# Shaping a nanobody against a Pcc1-like subunit

A methionine at the very start of the target chain marks one end of this binding site, which also takes in a strand bearing two aspartates and a nonpolar patch on a helix. The target is the KEOPS complex Pcc1-like subunit of a Thermoproteota archaeon, and the binder is a 119-residue nanobody.

Target sequence: MEVTLSITIRIEGERSLIERIRNALLPDFISTILDDNVEIRGRKAVWKINLAAETISRLRAITNSMLRAISLALEIENILEGMEKDLNNKLNK

Starting nanobody: QVQLQESGGGLVQAGGSLRLSCAASGSGATLGTMGWYRQAPGKLRELVAAILTSGYTYYADSVKGRFTISRDNAKNTVYLQMNSLKAEDTAVYYCNAKVTIRGINFNYWGQGTQVTVSS

Computed backbone of the complex, before any changes:
């Protein structure tokens, strides 16, 4: 038995975006997740992630890794959204 | 206090199937993520499969399509159905559970159950 420390990260956004980010990130963090939950609020969703670790130092490292992964995922989604809009504009000419 | 008891291991021929069970006992506990790890001699313990309370499942690439994790929350039990077993699946399999008791988080491990796959 090991006592663990935890932190909750809460992310709110457009429902389909939240689902895509969640699916992309969960595999990399599955061993450190205590629990997660997705609450749907119309076009929006809130993803709540509880991360756990045995020490403060490890919890900080995992949390930083998660925040970096979220930031990258959001950057990729913005790029993909821009490419999709450009393609749709060309097709609709 | 929580205890994890694995069962279902044993000797099986390649191509065969086994089902592992891990029952969590203890009052006042809320179970979070549960999963199975394995360790073969001379190797590091590796994550095989995990299941979140939300129902999300994870599988290591080496077992995808062959293993299925499931949980019965009423019985506080997680299962690993192992099909199409290969010699490289031979290992001690450990149940893992993240547990909350009175707002304090714990990480519990079972004692392990041996799975041996003969050619």
């Amino acid at each position: 038995m090991e006592v663990t420390l935890s932190i909750t990260i809460r992310i709110e956004g457009e429902r389909s975006l939240i689902e895509r980010i969640r699916n992309a990130l969960l595999p990399d963090f599955i061993s450190t997740i205590l629990d997660d939950n997705v609450e749907i609020r119309g076009r929006k969703a809130v993803w709540k992630i509880n991360l756990a670790a045995e020490t403060i130092s490890r919890l900080r490292a995992i949390t930083n890794s998660m925040l970096r992964a979220i930031s990258l995922a959001l950057e990729i989604e913005n790029i993909l959204e821009g490419m999709e809009k450009d393609l749709n504009n060309k097709l609709n000419k | 206090q929580v205890q994890l008891q694995e069962s279902g291991g044993g000797l099986v021929q390649a191509g065969g199937s086994l089902r592992l069970s891990c029952a969590a006992s203890g009052s006042g506990a809320t179970l979070g993520t549960m999963g199975w790890y394995r360790q073969a001699p001379g190797k590091l313990r590796e994550l095989v499969a995990a299941i979140l309370t939300s129902g999300y499942t994870y599988y290591a690439d080496s077992v995808k399509g062959r293993f299925t994790i499931s949980r019965d929350n009423a019985k506080n039990t997680v299962y690993l159905q192992m099909n199409s077993l290969k010699a490289e699946d031979t290992a001690v399999y450990y149940c893992n559970a993240k547990v909350t008791i009175r707002g304090i988080n714990f990480n519990y491990w079972g004692q392990g159950t041996q799975v041996t796959v003969s050619s």

Structures and outcomes alike are computed: a prediction, not an assay, decides each comparison. Each round mutates the best nanobody so far, called the reference. Numbering runs sequentially along each chain and follows no antibody scheme.

## Around the target strand

Round 1 makes T100I in CDR3, where the threonine only grazes target L34. Predicted binding strength is lower than for the reference. The variant has no reliable modelled placement, so contacts cannot explain the loss, and T100 stays.

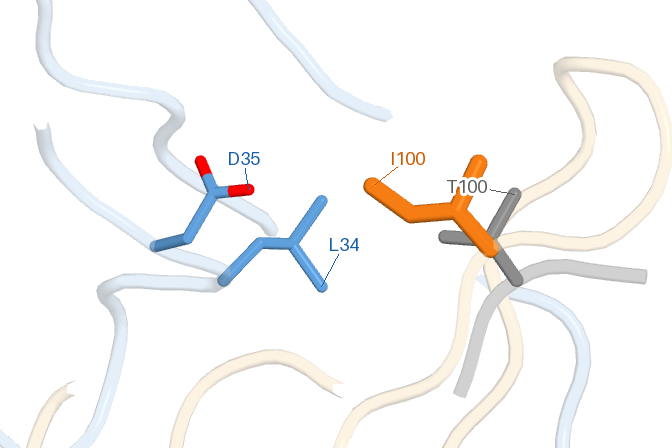
T100I beside target L34 and D35, with the old side chain gray, the new one orange and target residues blue. Each close-up shows one of several predicted models, with close polar atoms joined by dashes; the text follows the consensus of the predictions, so the two can differ.

Round 2 makes T33S in CDR1, where the threonine hydrogen bonds to the backbone of target I33 and L34. The variant shows essentially unchanged predicted binding. Serine keeps only the backbone-to-backbone bond with L34, suggesting that the side-chain bonds are dispensable here. The reference keeps T33.

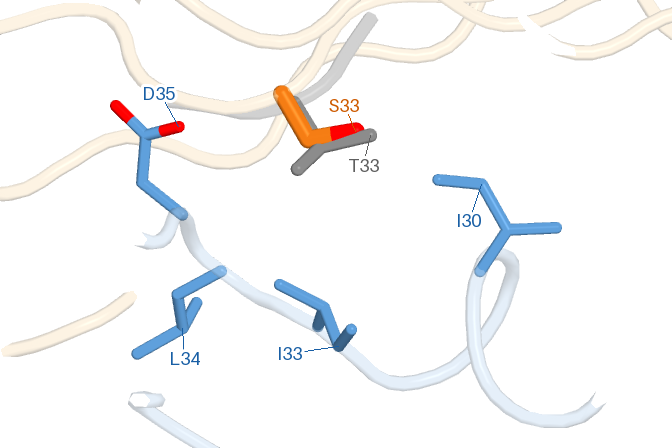
T33S with target I30, I33, L34 and D35.

## The helix patch and the first target residues

Round 3 combines L52K and Y56R in CDR2, replacing two residues that rest against target L26 and I30. The pair greatly weakens predicted affinity and is dropped. No dependable complex emerges; charged side chains probably suit this nonpolar patch poorly.

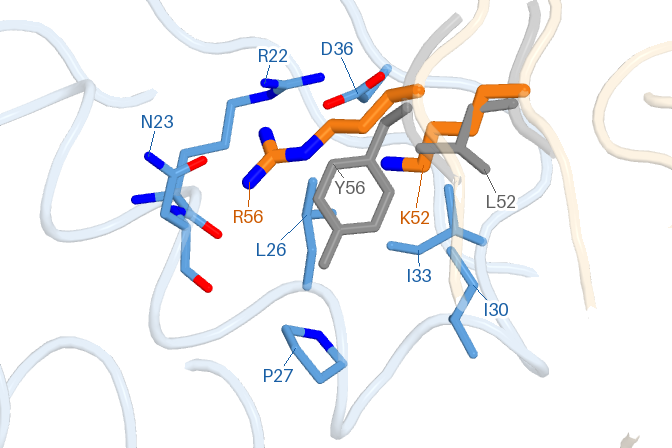
L52K and Y56R laid onto the earlier design's pose, near target L26, P27 and I30.

Round 4 makes Y58N, N105S and Y108F. In CDR2, Y58 covers target P27 and I30; in CDR3, N105 hydrogen bonds to target T4 and S6, and Y108 touches target M1. Versus the reference, the variant is predicted to be much the weaker binder. Its placement is uncertain, no single mutation can be blamed, and none is kept.

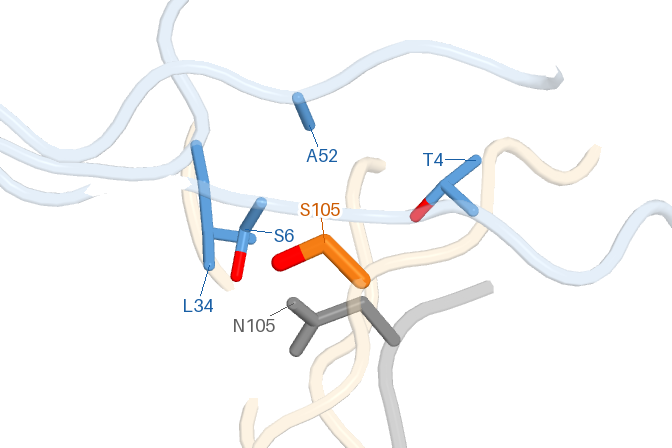
N105S laid onto the earlier design's pose, near target T4, S6 and L34.

Round 5 makes Y108L, replacing the ring that lies against target M1. Predicted binding strength is higher than for the reference, and the variant takes its place. Leucine still contacts M1, so the contacts leave the gain unexplained, though a smaller aliphatic group may fit the flexible methionine better.

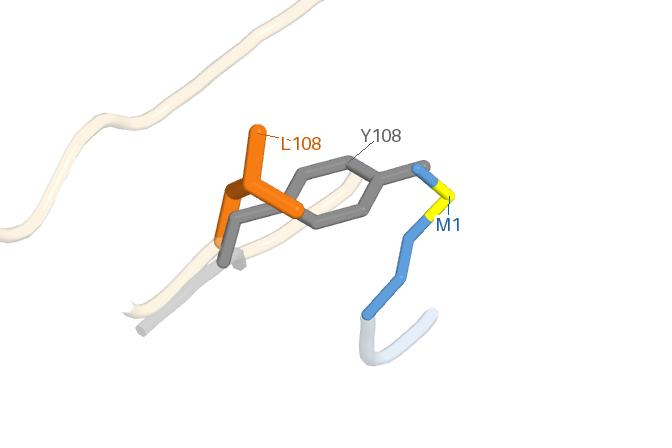
Y108L beside target M1.

Round 6 makes N107A in CDR3. In the new reference, this asparagine pairs its backbone with target E2 and hydrogen bonds to target E54. The variant shows sharply reduced predicted binding and is discarded. Alanine keeps the backbone bond but has no polar group for E54, and binder K98 loses its packing against target T32 and I33. Both losses may contribute.

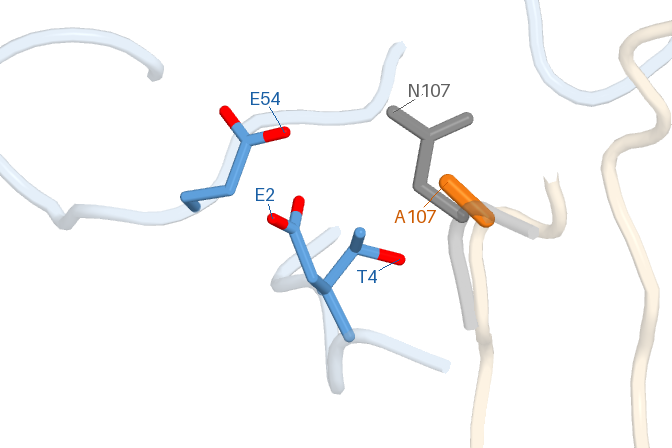
N107A with target E2, T4 and E54.

Round 7 pairs N107A with I104R, replacing a CDR3 isoleucine that rests on target V3. The combination weakens predicted affinity and is not kept. R104 forms a salt bridge with target E2, while the backbone of A107 bonds to target M1 instead of E2. The loss is milder than with N107A alone, perhaps because the charge pair compensates.

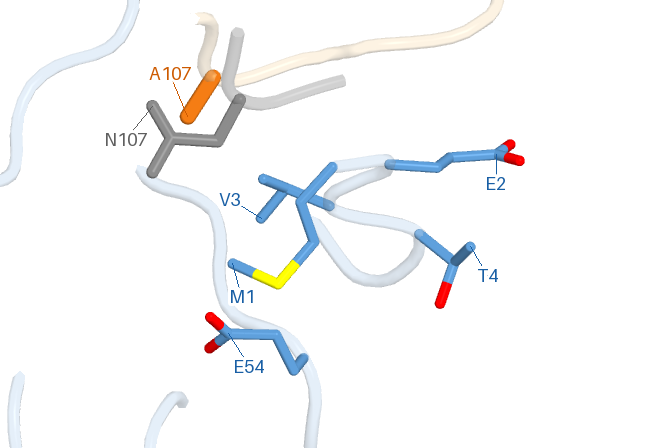
N107A in the double mutant, with target M1, E2, V3, T4 and E54.

## The acidic strand and the CDR3 backbone pairing

Round 8 makes T53R and F106M. In the reference, T53 of CDR2 merely brushes target D35 and D36, while F106 of CDR3 lies across target M1, E2 and V3. The variant is predicted to be the stronger binder and becomes the reference. R53 forms a salt bridge with D35, M106 retains contact with M1 and V3, and binder A50 now meets target I30. The added charge pairing is a plausible cause, but neither mutation is tested alone.

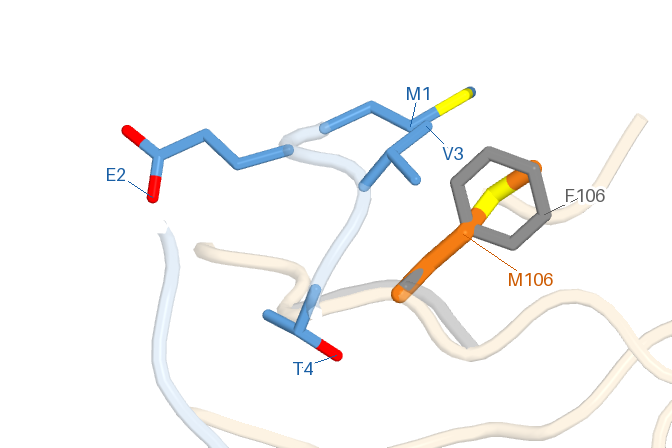
F106M against target M1, E2, V3 and T4.

Round 9 combines G32L and I104R. G32 of CDR1 scarcely reaches target L34, and I104 contacts target V3. Predicted binding strength is about level with the reference, which stands. L32 settles against target L34 and D35, whereas R104 hardly touches V3, so a gain and a loss may cancel.

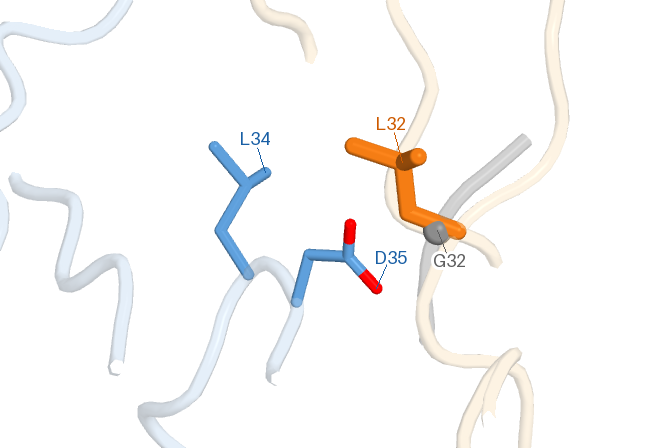
G32L beside target L34 and D35.

Round 10 repeats N107A in the present reference, where the asparagine's only steady contact is its backbone bond to target E2. The variant shows reduced predicted binding, and N107 stays. That bond survives, so the contacts do not explain the drop; asparagine may help shape the loop.

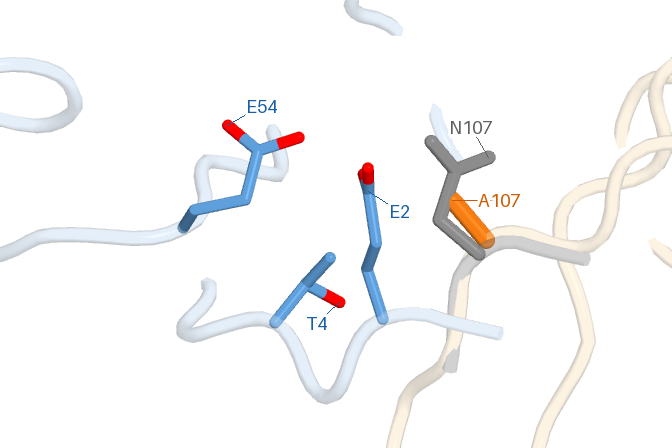
N107A near target E2, T4 and E54.

Round 11 makes G32L, next to target L34, together with S54T, at a CDR2 serine that hydrogen bonds to target R22. The pair leaves predicted affinity about as it is and is not adopted. L32 again covers target L34 and D35, and T54 bonds to target R22 and D36. Binder N105 loses a bond to target T4, which may offset these additions.

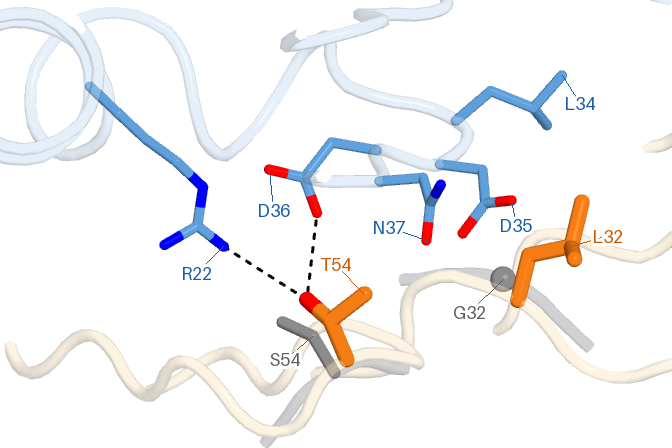
G32L and S54T with target R22, L34, D35 and D36.

Round 12 tests I104R alone, removing the isoleucine that sits on target V3. The variant is predicted to be a weaker binder than the reference and is set aside. Arginine only skims V3 and finds no acidic partner, and binder N107 loses its backbone bond to target E2. By comparison, G32L appears to have offset this cost in round 9.

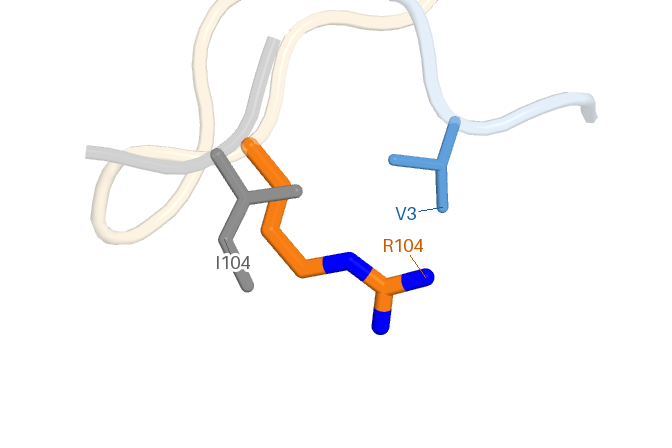
I104R beside target V3.

Round 13 combines I104R and N107A again, changing the residues that contact target V3 and E2, respectively. Predicted binding strength is far lower than for the reference, which remains. R104 lies against target M1 without a salt bridge, A107 has no lasting contact, and binder N105 loses its backbone pairing with target T4. The loop seems to loosen from the start of the target chain.

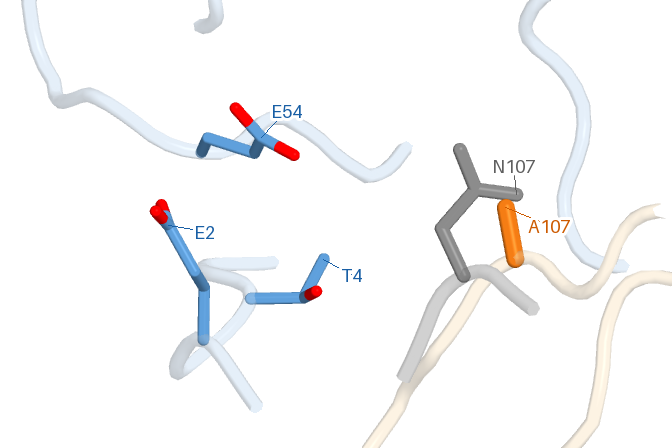
N107A in the double mutant, near target E2, T4 and E54.

## CDR2 and its partners across the interface

Round 14 isolates S54T, at the serine bonded to target R22. The variant shows essentially unchanged predicted binding, so S54 stays. Threonine keeps that bond and adds one to target D36. Polar groups give up bonds to water when they pair, which may be why the extra bond brings no clear benefit.

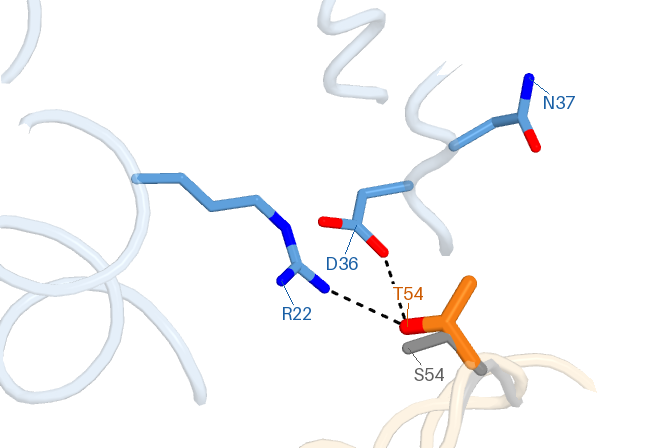
S54T with target R22, D36 and N37.

Round 15 makes T33V, R53Y and N105W. T33 bonds to the backbone of target I33 and L34, R53 pairs with target D35, and N105 contacts target T4, S6 and L34. The set greatly weakens predicted affinity and is rejected. The complex cannot be modelled reliably. A lost hydroxyl, a lost charge or the bulk of tryptophan could each be responsible.

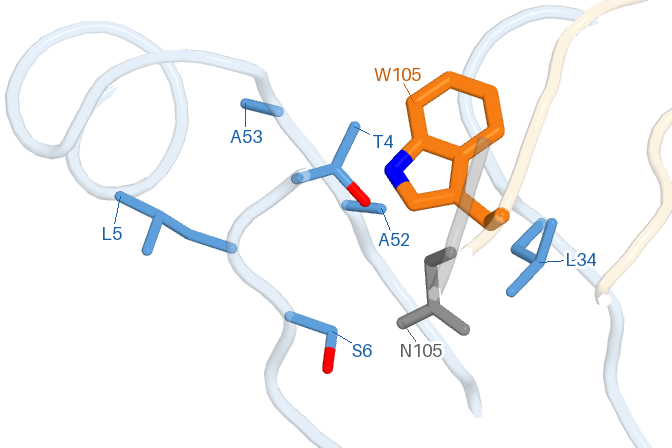
N105W near target T4, L5, S6 and L34.

Round 16 makes R53K and Y56H, altering the salt bridge to target D35 and the ring over target L26 and I30. Versus the reference, the variant is predicted to be much the weaker binder, and it is dropped. K53 holds no steady contact despite its positive charge, and H56 touches target R22 and L26 but leaves I30. Lysine may lack arginine's reach and forked hydrogen bonding, while histidine probably covers the patch less well.

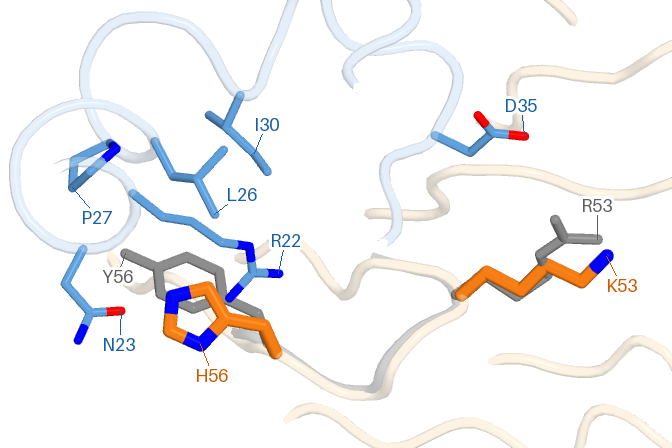
R53K and Y56H with target R22, L26, I30 and D35.

Round 17 makes Y58L, K98R and N105G. Y58 lies on target P27 and I30; K98 of CDR3 bonds to the backbone of target S31 and runs along T32, I33 and L34; N105 engages target T4, S6 and L34. Predicted binding strength is far lower than for the reference, which is retained. With no trustworthy placement, lost aromatic surface, crowding by arginine and a floppier loop remain only possibilities.

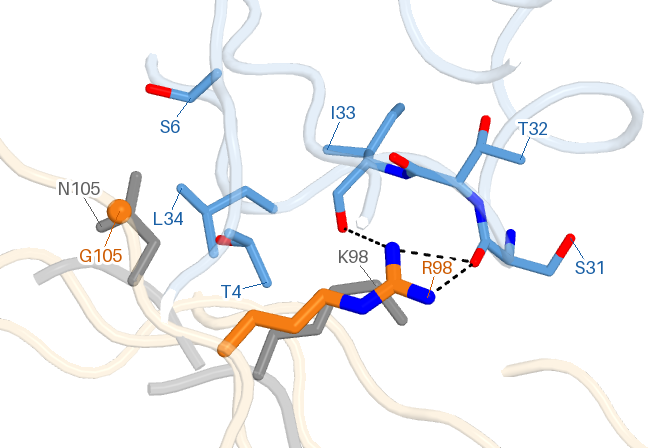
K98R and N105G near target T4, S6, S31, T32, I33 and L34.

## From the chain terminus to the helix

Round 18 combines G32L, I104R and M106F. G32 lies at the fringe of target L34, I104 contacts target V3, and M106 contacts target M1 and V3. The variant shows improved predicted binding and becomes the reference. L32 rests on target L34 and D35, R104 forms a salt bridge with target E2, and F106 covers M1 and E2. The backbone pairing shifts by a residue, joining binder N105 to target V3 and binder N107 to target M1.

This variant differs from that of round 9 only at position 106, so phenylalanine is favored in this setting. The R104 salt bridge appears only alongside F106, here and in round 7, suggesting that the ring helps bring the charges together.

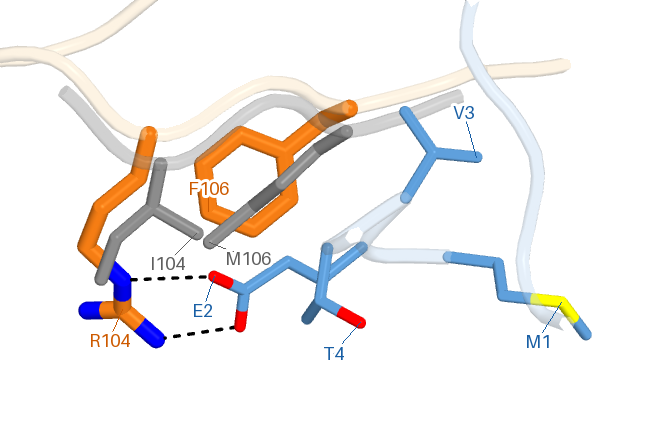
I104R and M106F with target M1, E2, V3 and T4.

Round 19 makes L52T, Y56D and Y58R, replacing the CDR2 residues that together cover target L26, P27 and I30. The set greatly weakens predicted affinity and is discarded. T52 and D56 make no stable contact, and R58 only grazes I30. Binder T33 and S54 also lose hydrogen bonds, suggesting that the nonpolar patch holds neighboring contacts in place.

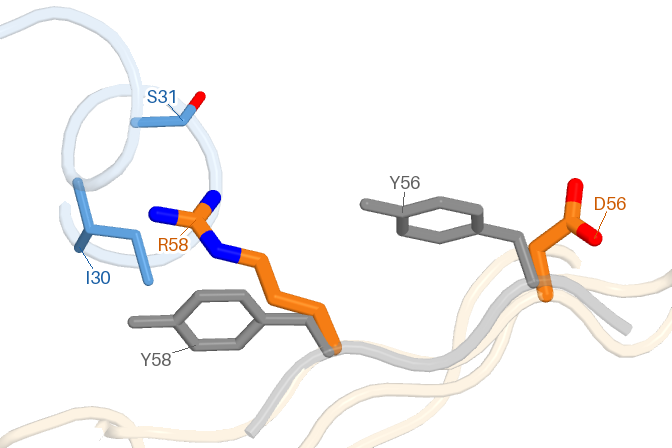
Y56D and Y58R near target I30 and S31, with the old binder laid onto the new pose.

## The whole interface

The best design comes from round 18. It carries G32L, T53R, I104R and Y108L, has a confidently modelled interface, and is predicted to bind far better than the starting nanobody.

Final nanobody: QVQLQESGGGLVQAGGSLRLSCAASGSGATLLTMGWYRQAPGKLRELVAAILRSGYTYYADSVKGRFTISRDNAKNTVYLQMNSLKAEDTAVYYCNAKVTIRGRNFNLWGQGTQVTVSS

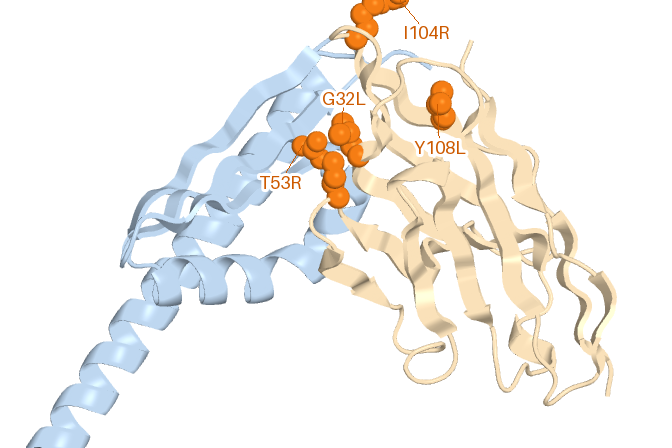
The final complex, with the target pale blue, the binder pale orange and side chains that differ from the start as orange spheres.

The predictions favor nonpolar and aromatic cover for target L26, P27 and I30, supplied by binder L52, Y56 and Y58. Along the target strand, they favor a binder with R53 opposite target D35, while L32, T33 and K98 gather around target L34. Serine and threonine serve about equally at binder positions 33 and 54.

At the start of the target chain, they favor leucine over tyrosine at binder position 108, asparagine at 107, and arginine at 104 when L32 and F106 accompany it. Binder N105 and K98 are prudent to keep, although they are changed only in groups.

The predictions disfavor charged or small polar residues over the helix patch, alanine at binder position 107, isoleucine at 100, and an arginine at 104 that gives up packing without reaching target E2.